The target was the BH1601 protein.

Target sequence: MGQVQATTELFQWLNEQTDLTSYQIDLVDGFVFMLKKIKHHGHIRLTAPDTIHPRFWKCHDRTFGYRLMKGNRRRPAHLYKFYFDVAKVEGLLHIHKQSVSLSDKGFQFLTYSKEIQLDRLCHHIWM

Starting minibinder sequence: MDIIKFLAVITYLFIKKNEDKLTPEQLKEIKNIYLDIVERLKNGEISPDDAFEELKRRLKAVVQ

The predicted pose of the binder on its target:
């Protein structure tokens, strides 16, 4: 009944609130999709410091069935800000004054397994 | 994913990262932090962006 049991019970409770496995996969897939789009276009325009154009993120909404960028929202939603911030800290992007492109580390990240990708995302949640 | 699901995933990943050093009292506090923020989100008392920043700050404080 010690820490191991209490931790297990909390994980079970959280899973009842949401499908944690599915949402962890969605978290990683969305991050990878951002990197793949940047790779595909070569360069993506910034509308402000560290801020990709809202139309870029509206594509994520369509792809994943989200409604995070509804209306005339100019700032990235919480998930998309998190994605960009992690990519910046991990050195996965070359950030220029008005554009971003994928770095060599970004290309390498795309070759990692989902488990490694998730671990990298998890590391930066608490930096 | 919506903000509540995102926060649940974030809370789970925090617990997993700190699993070997969290006490039962700290786990109860983490659960209460999550529930408080979710309740305030549902009541419109806090924005999604503010909720995420508050969750990060309060969870970090639990283990410090």
């Amino acid at each position: 009944m010690g820490q191991v049991q209490a931790t297990t019970e909390l994980f079970q409770w959280l899973n009842e609130q949401t499908d944690l496995t599915s949402y962890q996969i969605d978290l990683v897939d969305g991050f990878v999709f951002m990197l793949k789009k940047i790779k595909h276009h070569g360069h993506i325009r910034l509308t402000a410091p560290d801020t990709i154009h809202p139309r870029f993120w509206k594509c994520h909404d369509r792809t994943f069935g989200y409604r995070l960028m509804k209306g005339n929202r100019r700032r990235p939603a919480h998930l998309y800000k998190f994605y960009f911030d992690v990519a910046k800290v991990e050195g996965l992007l070359h950030i220029h004054k008005q554009s971003v492109s994928l770095s060599d580390k970004g290309f390498q990240f795309l070759t990692y397994s989902k488990e490694i990708q998730l671990d990298r995302l998890c590391h930066h949640i608490w930096m | 994913m919506d903000i509540i699901k995102f926060l649940a995933v974030i809370t789970y990943l925090f617990i997993k990262k700190n699993e070997d050093k969290l006490t039962p009292e700290q786990l109860k506090e983490i659960k209460n932090i999550y529930l408080d923020i979710v309740e305030r989100l549902k009541n419109g008392e806090i924005s999604p962006d503010d909720a995420f920043e508050e969750l990060k700050r309060r969870l970090k404080a639990v283990v410090q």

All structures and outcomes below were computed predictions, and none was confirmed by experiment.

## Trial 1: F52Y and L59T

Both replacements lay in the binder's helix 3, where F52 had rested against target F82 and L59 against target W126. The variant's predicted affinity was higher than that of the starting design, making it the current lead. Y52 met target H78 and W126, hydrogen-bonding to the latter, while T59 kept the W126 contact. The added hydroxyl may have helped, although neither replacement was tested alone.

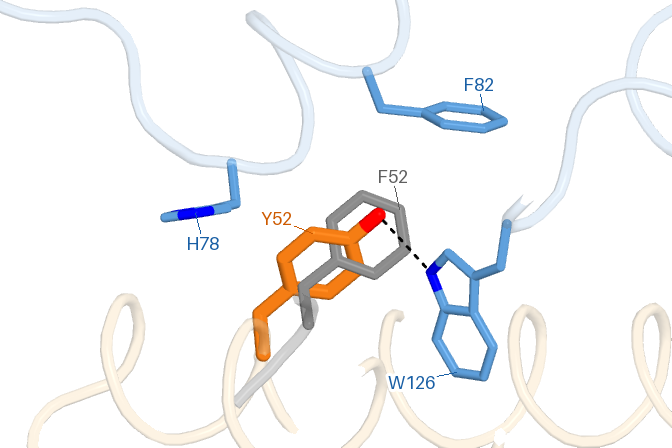
F52Y beside target H78, F82 and W126, with the old side chain gray, the new one orange and target residues blue. Throughout, dashed lines are the polar contacts of just the one model drawn; some don't hold up in repeat predictions, and the text doesn't count them.

## Trial 2: K5L and P24L

Leucines replaced K5 in helix 1, which had touched target Y23, and P24 in helix 2, which had touched target Q3 and A6. Predicted binding was impaired, and the current lead stood. L5 shifted to target T18 and L68, L24 found no stable partner, and binder M1 lost its backbone hydrogen bond to target Y66. The new contacts apparently did not offset those lost.

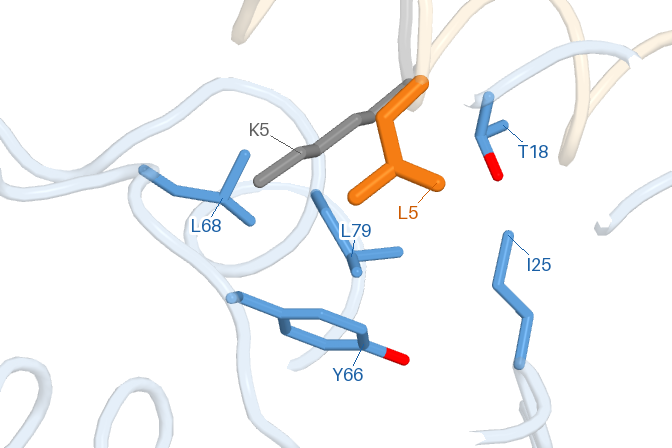
K5L near target T18 and L68, with the old binder overlaid on the new pose.

## Trial 3: F6I, E53L and T59L

In helix 1, F6 had nestled against target L27, L79 and F82; in helix 3, E53 had no lasting contact and T59 touched target W126. The variant was predicted to bind more tightly and became the current lead. I6 met target L27 and Y66, L53 reached target H78, and L59 only grazed target W126. New packing at position 53 and elsewhere may have compensated for the lost ring.

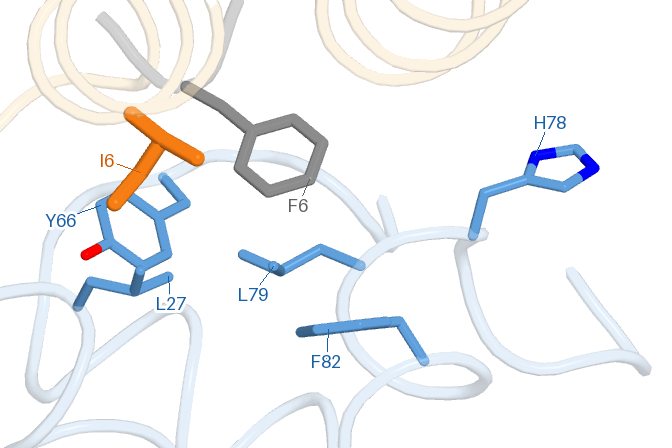
F6I among target L27, Y66, L79 and F82.

## Trial 4: I6F, Y12E and L13F

Along helix 1, I6 had touched target L27 and Y66, Y12 target F11, L20 and Q24, and L13 target C122. With these replacements, the binder was expected to hold far more loosely, and they were dropped. No reliable binding arrangement emerged. A charged glutamate in the largely nonpolar surroundings of Y12 was a plausible cause.

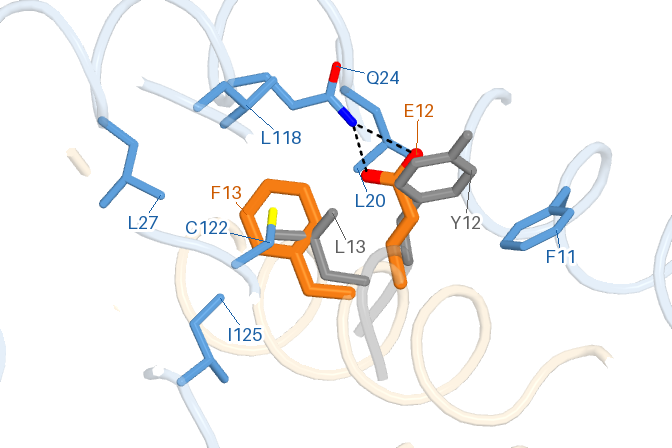
L13F and Y12E near target F11, L20, Q24 and C122.

## Trial 5: D2E, I10V and I15K

D2, in the opening loop, had brushed target G65 and Y66; in helix 1, I10 had brushed target I125 and W126, while I15 lay against target L10 and F11. Next to the current lead, the variant bound far worse in prediction and was discarded. Its placement was uncertain, but lysine probably suited the nonpolar partners of position 15 poorly.

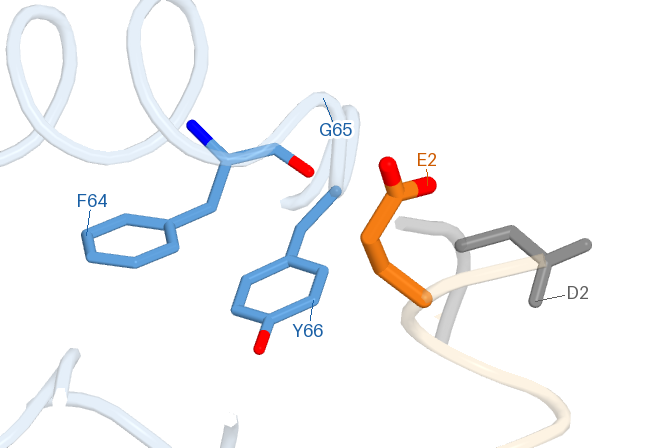
D2E near target F64, G65 and Y66, with the variant overlaid on the earlier pose.

## Trial 6: I6F, I15V and L55H

I6 had contacted target L27 and Y66, and I15 target L10 and F11, whereas L55 in helix 3 had no persistent partner. Computed affinity was higher, and the variant became the current lead. F6 settled against target L27, H78, L79 and F82, V15 kept both partners, and H55 hydrogen-bonded to target W126. Fuller aromatic packing and the new bond could each have contributed.

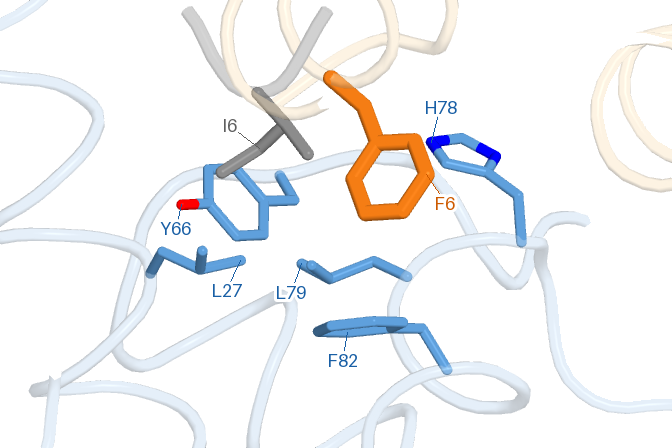
I6F among target L27, H78, L79 and F82.

## Trial 7: L53D and K56E

In helix 3, L53 had grazed target K81 and K56 had leaned on target W126. Predicted binding was roughly preserved, and the current lead was retained. Both acidic residues kept those contacts, suggesting that position 56 did not require a positive charge.

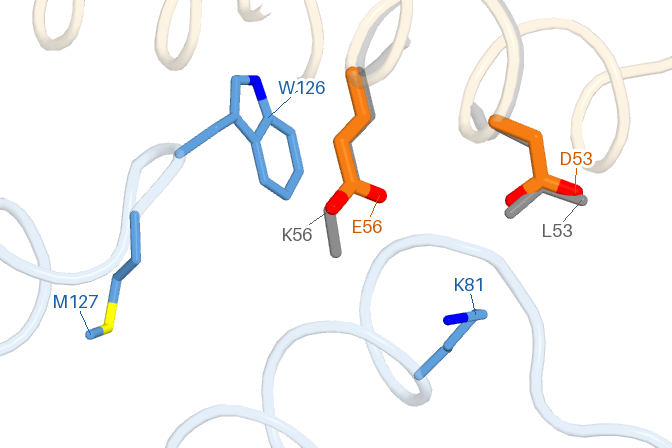
K56E and L53D near target K81, W126 and M127.

## Trial 8: H55I and K60Y

In helix 3, H55 had hydrogen-bonded to target W126, while K60 touched target W126 and M127 and bonded to the latter's backbone. The prediction was a far looser binder, which was set aside. I55 and Y60 only skimmed target W126, and binder M1 and I3 lost backbone bonds to target H78. The missing hydrogen bonds probably mattered.

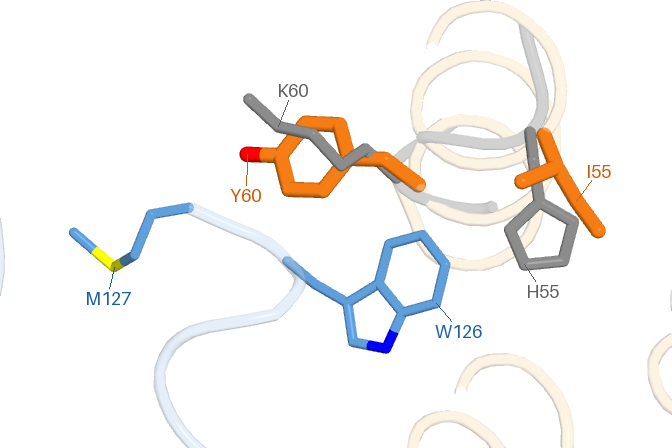
K60Y and H55I beside target W126 and M127.

## Trial 9: K17R and T23S

K17 in helix 1 had touched target C122 and H123 and hydrogen-bonded to the target backbone at H123 and I125; loop residue T23 had no regular partner. Once altered, the binder was expected to bind much as before, so the current lead remained. R17 kept the packing without the bonds, and S23 stayed unengaged, suggesting that those bonds were dispensable here.

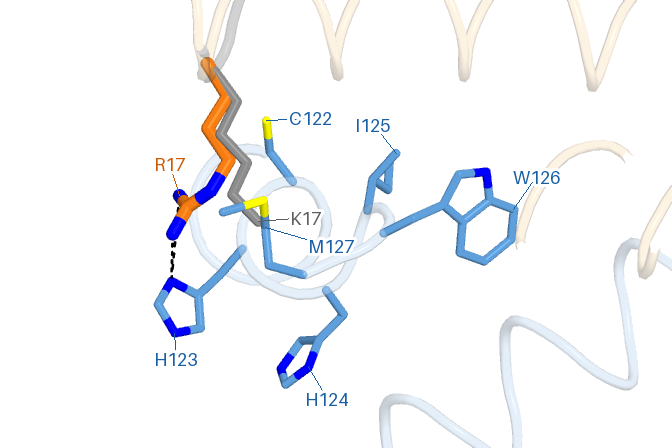
K17R near target C122, H123 and I125.

## Trial 10: F6L, E19D and D49S

In helix 1, F6 had met target L27, H78, L79 and F82, and E19 target T7; D49 in helix 3 had formed salt bridges with target R73 and R75. Beside the current lead, the variant was predicted to bind far worse and was not kept. It could not be placed reliably, but removing the ring or the charge at position 49 may have been costly.

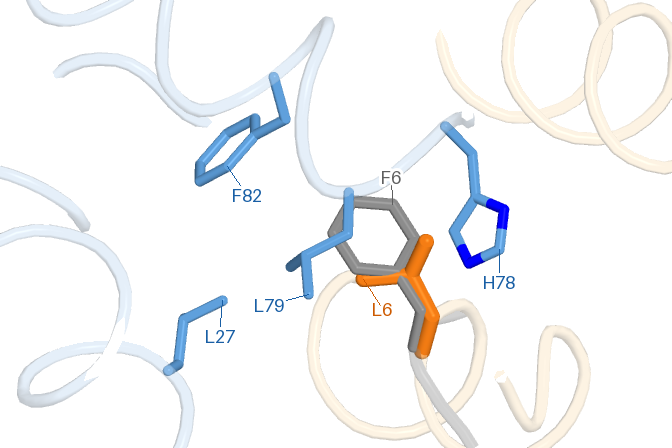
F6L among target L27, H78, L79 and F82, with the variant overlaid on the earlier pose.

## Trial 11: Y12I and K56Y

Y12 had lain against target F11, L20 and Q24, and K56 against target W126. Modelled affinity was far lower, leaving the current lead in place. I12 touched only target L14 and L20, while Y56 stayed on target W126. The shorter, branched isoleucine probably could not fill the tyrosine's space, though Y56 may also have contributed.

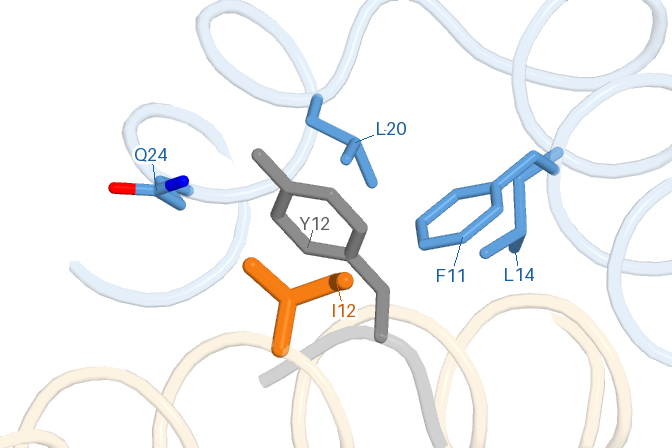
Y12I among target F11, L14, L20 and Q24.

## Trial 12: F14L and K56F

F14 in helix 1 had touched target I125 and W126, and K56 target W126. Computed binding was greatly impaired, and the pair was dropped. L14 kept only target W126, F56 met both target residues, and binder Y52 lost its contact with W126. Moving aromatic bulk between helices may have disturbed the fit around this tryptophan.

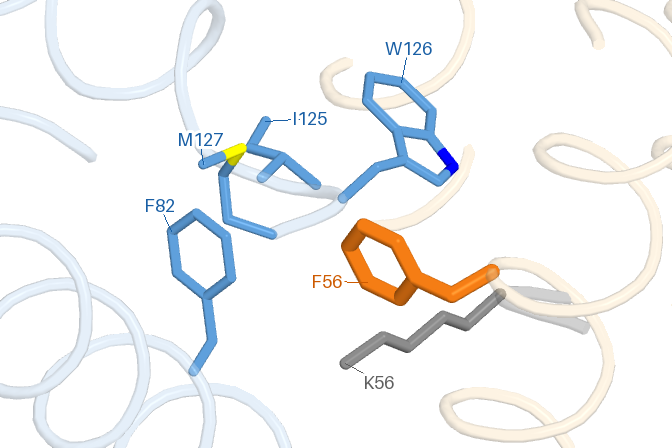
K56F near target F82, I125, W126 and M127.

## Trial 13: K5H, I10K and K60M

K5 had hydrogen-bonded to target Y23, I10 had contacted target F82, I125 and W126, and K60 had bonded to the backbone of target M127. A far looser binder was predicted, so the current lead stood. H5 preserved its contacts, K10 lost target F82 but bonded to the backbone of target I125, and M60 lost target M127. Burying a charge and removing the position 60 bond were both plausible penalties.

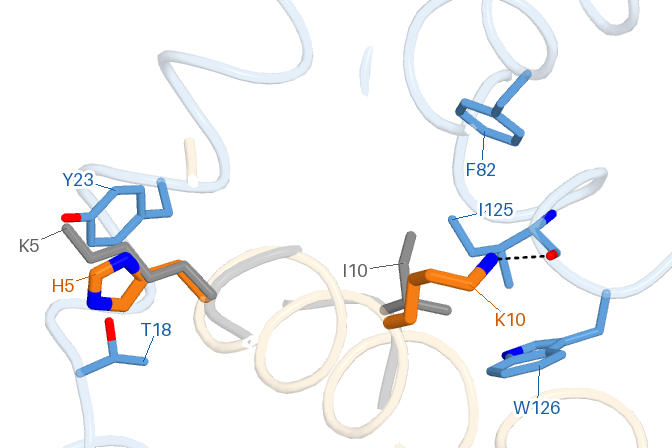
I10K and K5H near target Y23, F82, I125 and W126.

## Trial 14: Y12M, P48Y and Y52W

Y12 had engaged target F11, L20 and Q24; in helix 3, P48 had brushed target H78 and Y52 had spanned target H78, K81, F82 and W126. With all three replaced, the binder was expected to bind far more loosely and was discarded. No dependable structure explained why, although this was another steep decline accompanying the removal of Y12.

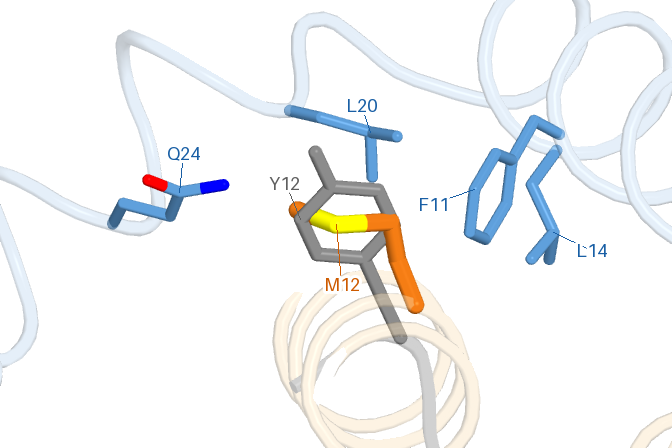
Y12M among target F11, L14, L20 and Q24.

## Trial 15: V9L, K31M and K56W

V9 in helix 1 had touched target Y23, K31 in helix 2 target L10 and W13, and K56 target W126. Against the current lead, predicted binding was far worse, and nothing was carried forward. L9 additionally reached target Q24 and L27, and W56 target I125 and M127, but M31 merely grazed target T7. Binder K5, F6 and I10 each lost an interaction, suggesting that the added bulk displaced neighbours.

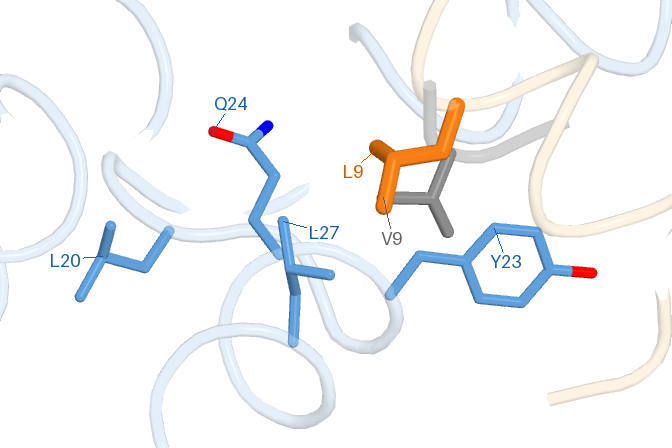
V9L among target L20, Y23, Q24 and L27.

## Trial 16: L53E and L59T

In helix 3, L53 had lightly touched target K81 and L59 had rested on target W126. Predicted affinity was higher, and the variant became the current lead. E53 formed a salt bridge with target K81, while T59 retained its contact. Glutamate may have reached a charge that the shorter aspartate of trial 7 only grazed, though its effect was not isolated.

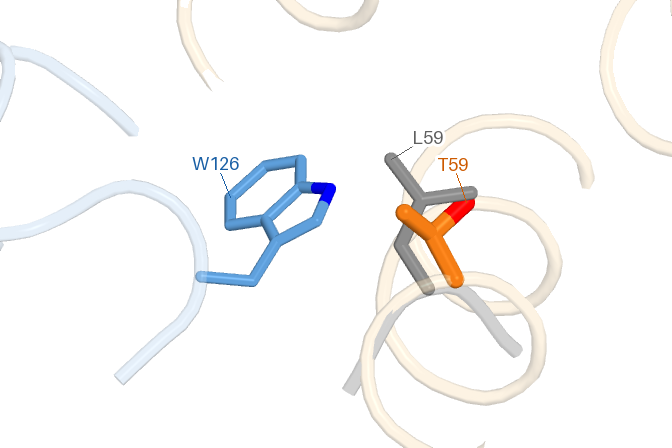
L59T beside target W126.

## What the predictions favored

The best design came from trial 16. It differed from the start by I15V, F52Y, L55H and L59T and was predicted to bind far better, with a confidently modelled interface.

Final sequence: MDIIKFLAVITYLFVKKNEDKLTPEQLKEIKNIYLDIVERLKNGEISPDDAYEEHKRRTKAVVQ

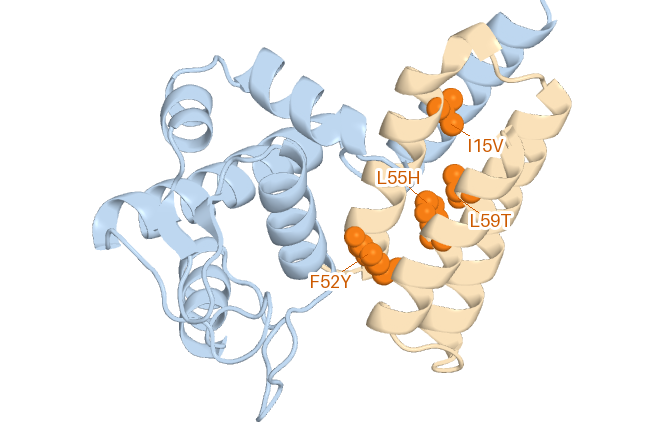
The final complex, with the target pale blue, the binder pale orange and side chains differing from the start as orange spheres.

Because replacements came in groups, preferences at single positions remained inferences. On binder helix 1, the predictions favored tyrosine at 12 against target F11, L20 and Q24, phenylalanine at 14, and nonpolar side chains at 10 and 15. Position 6 ended as phenylalanine, although isoleucine also appeared in an improved design. On helix 2, they favored keeping P24 and K31 against the target's N-terminal helix.

On helix 3, they favored Y52, H55 and T59 around target W126, lysine at 60 bonded to the backbone of target M127, and acidic D49 and E53 facing target R73 and K81. They disfavored designs with charges at binder positions 10, 12 or 15, aromatic bulk at 56, or no hydrogen bond from position 60.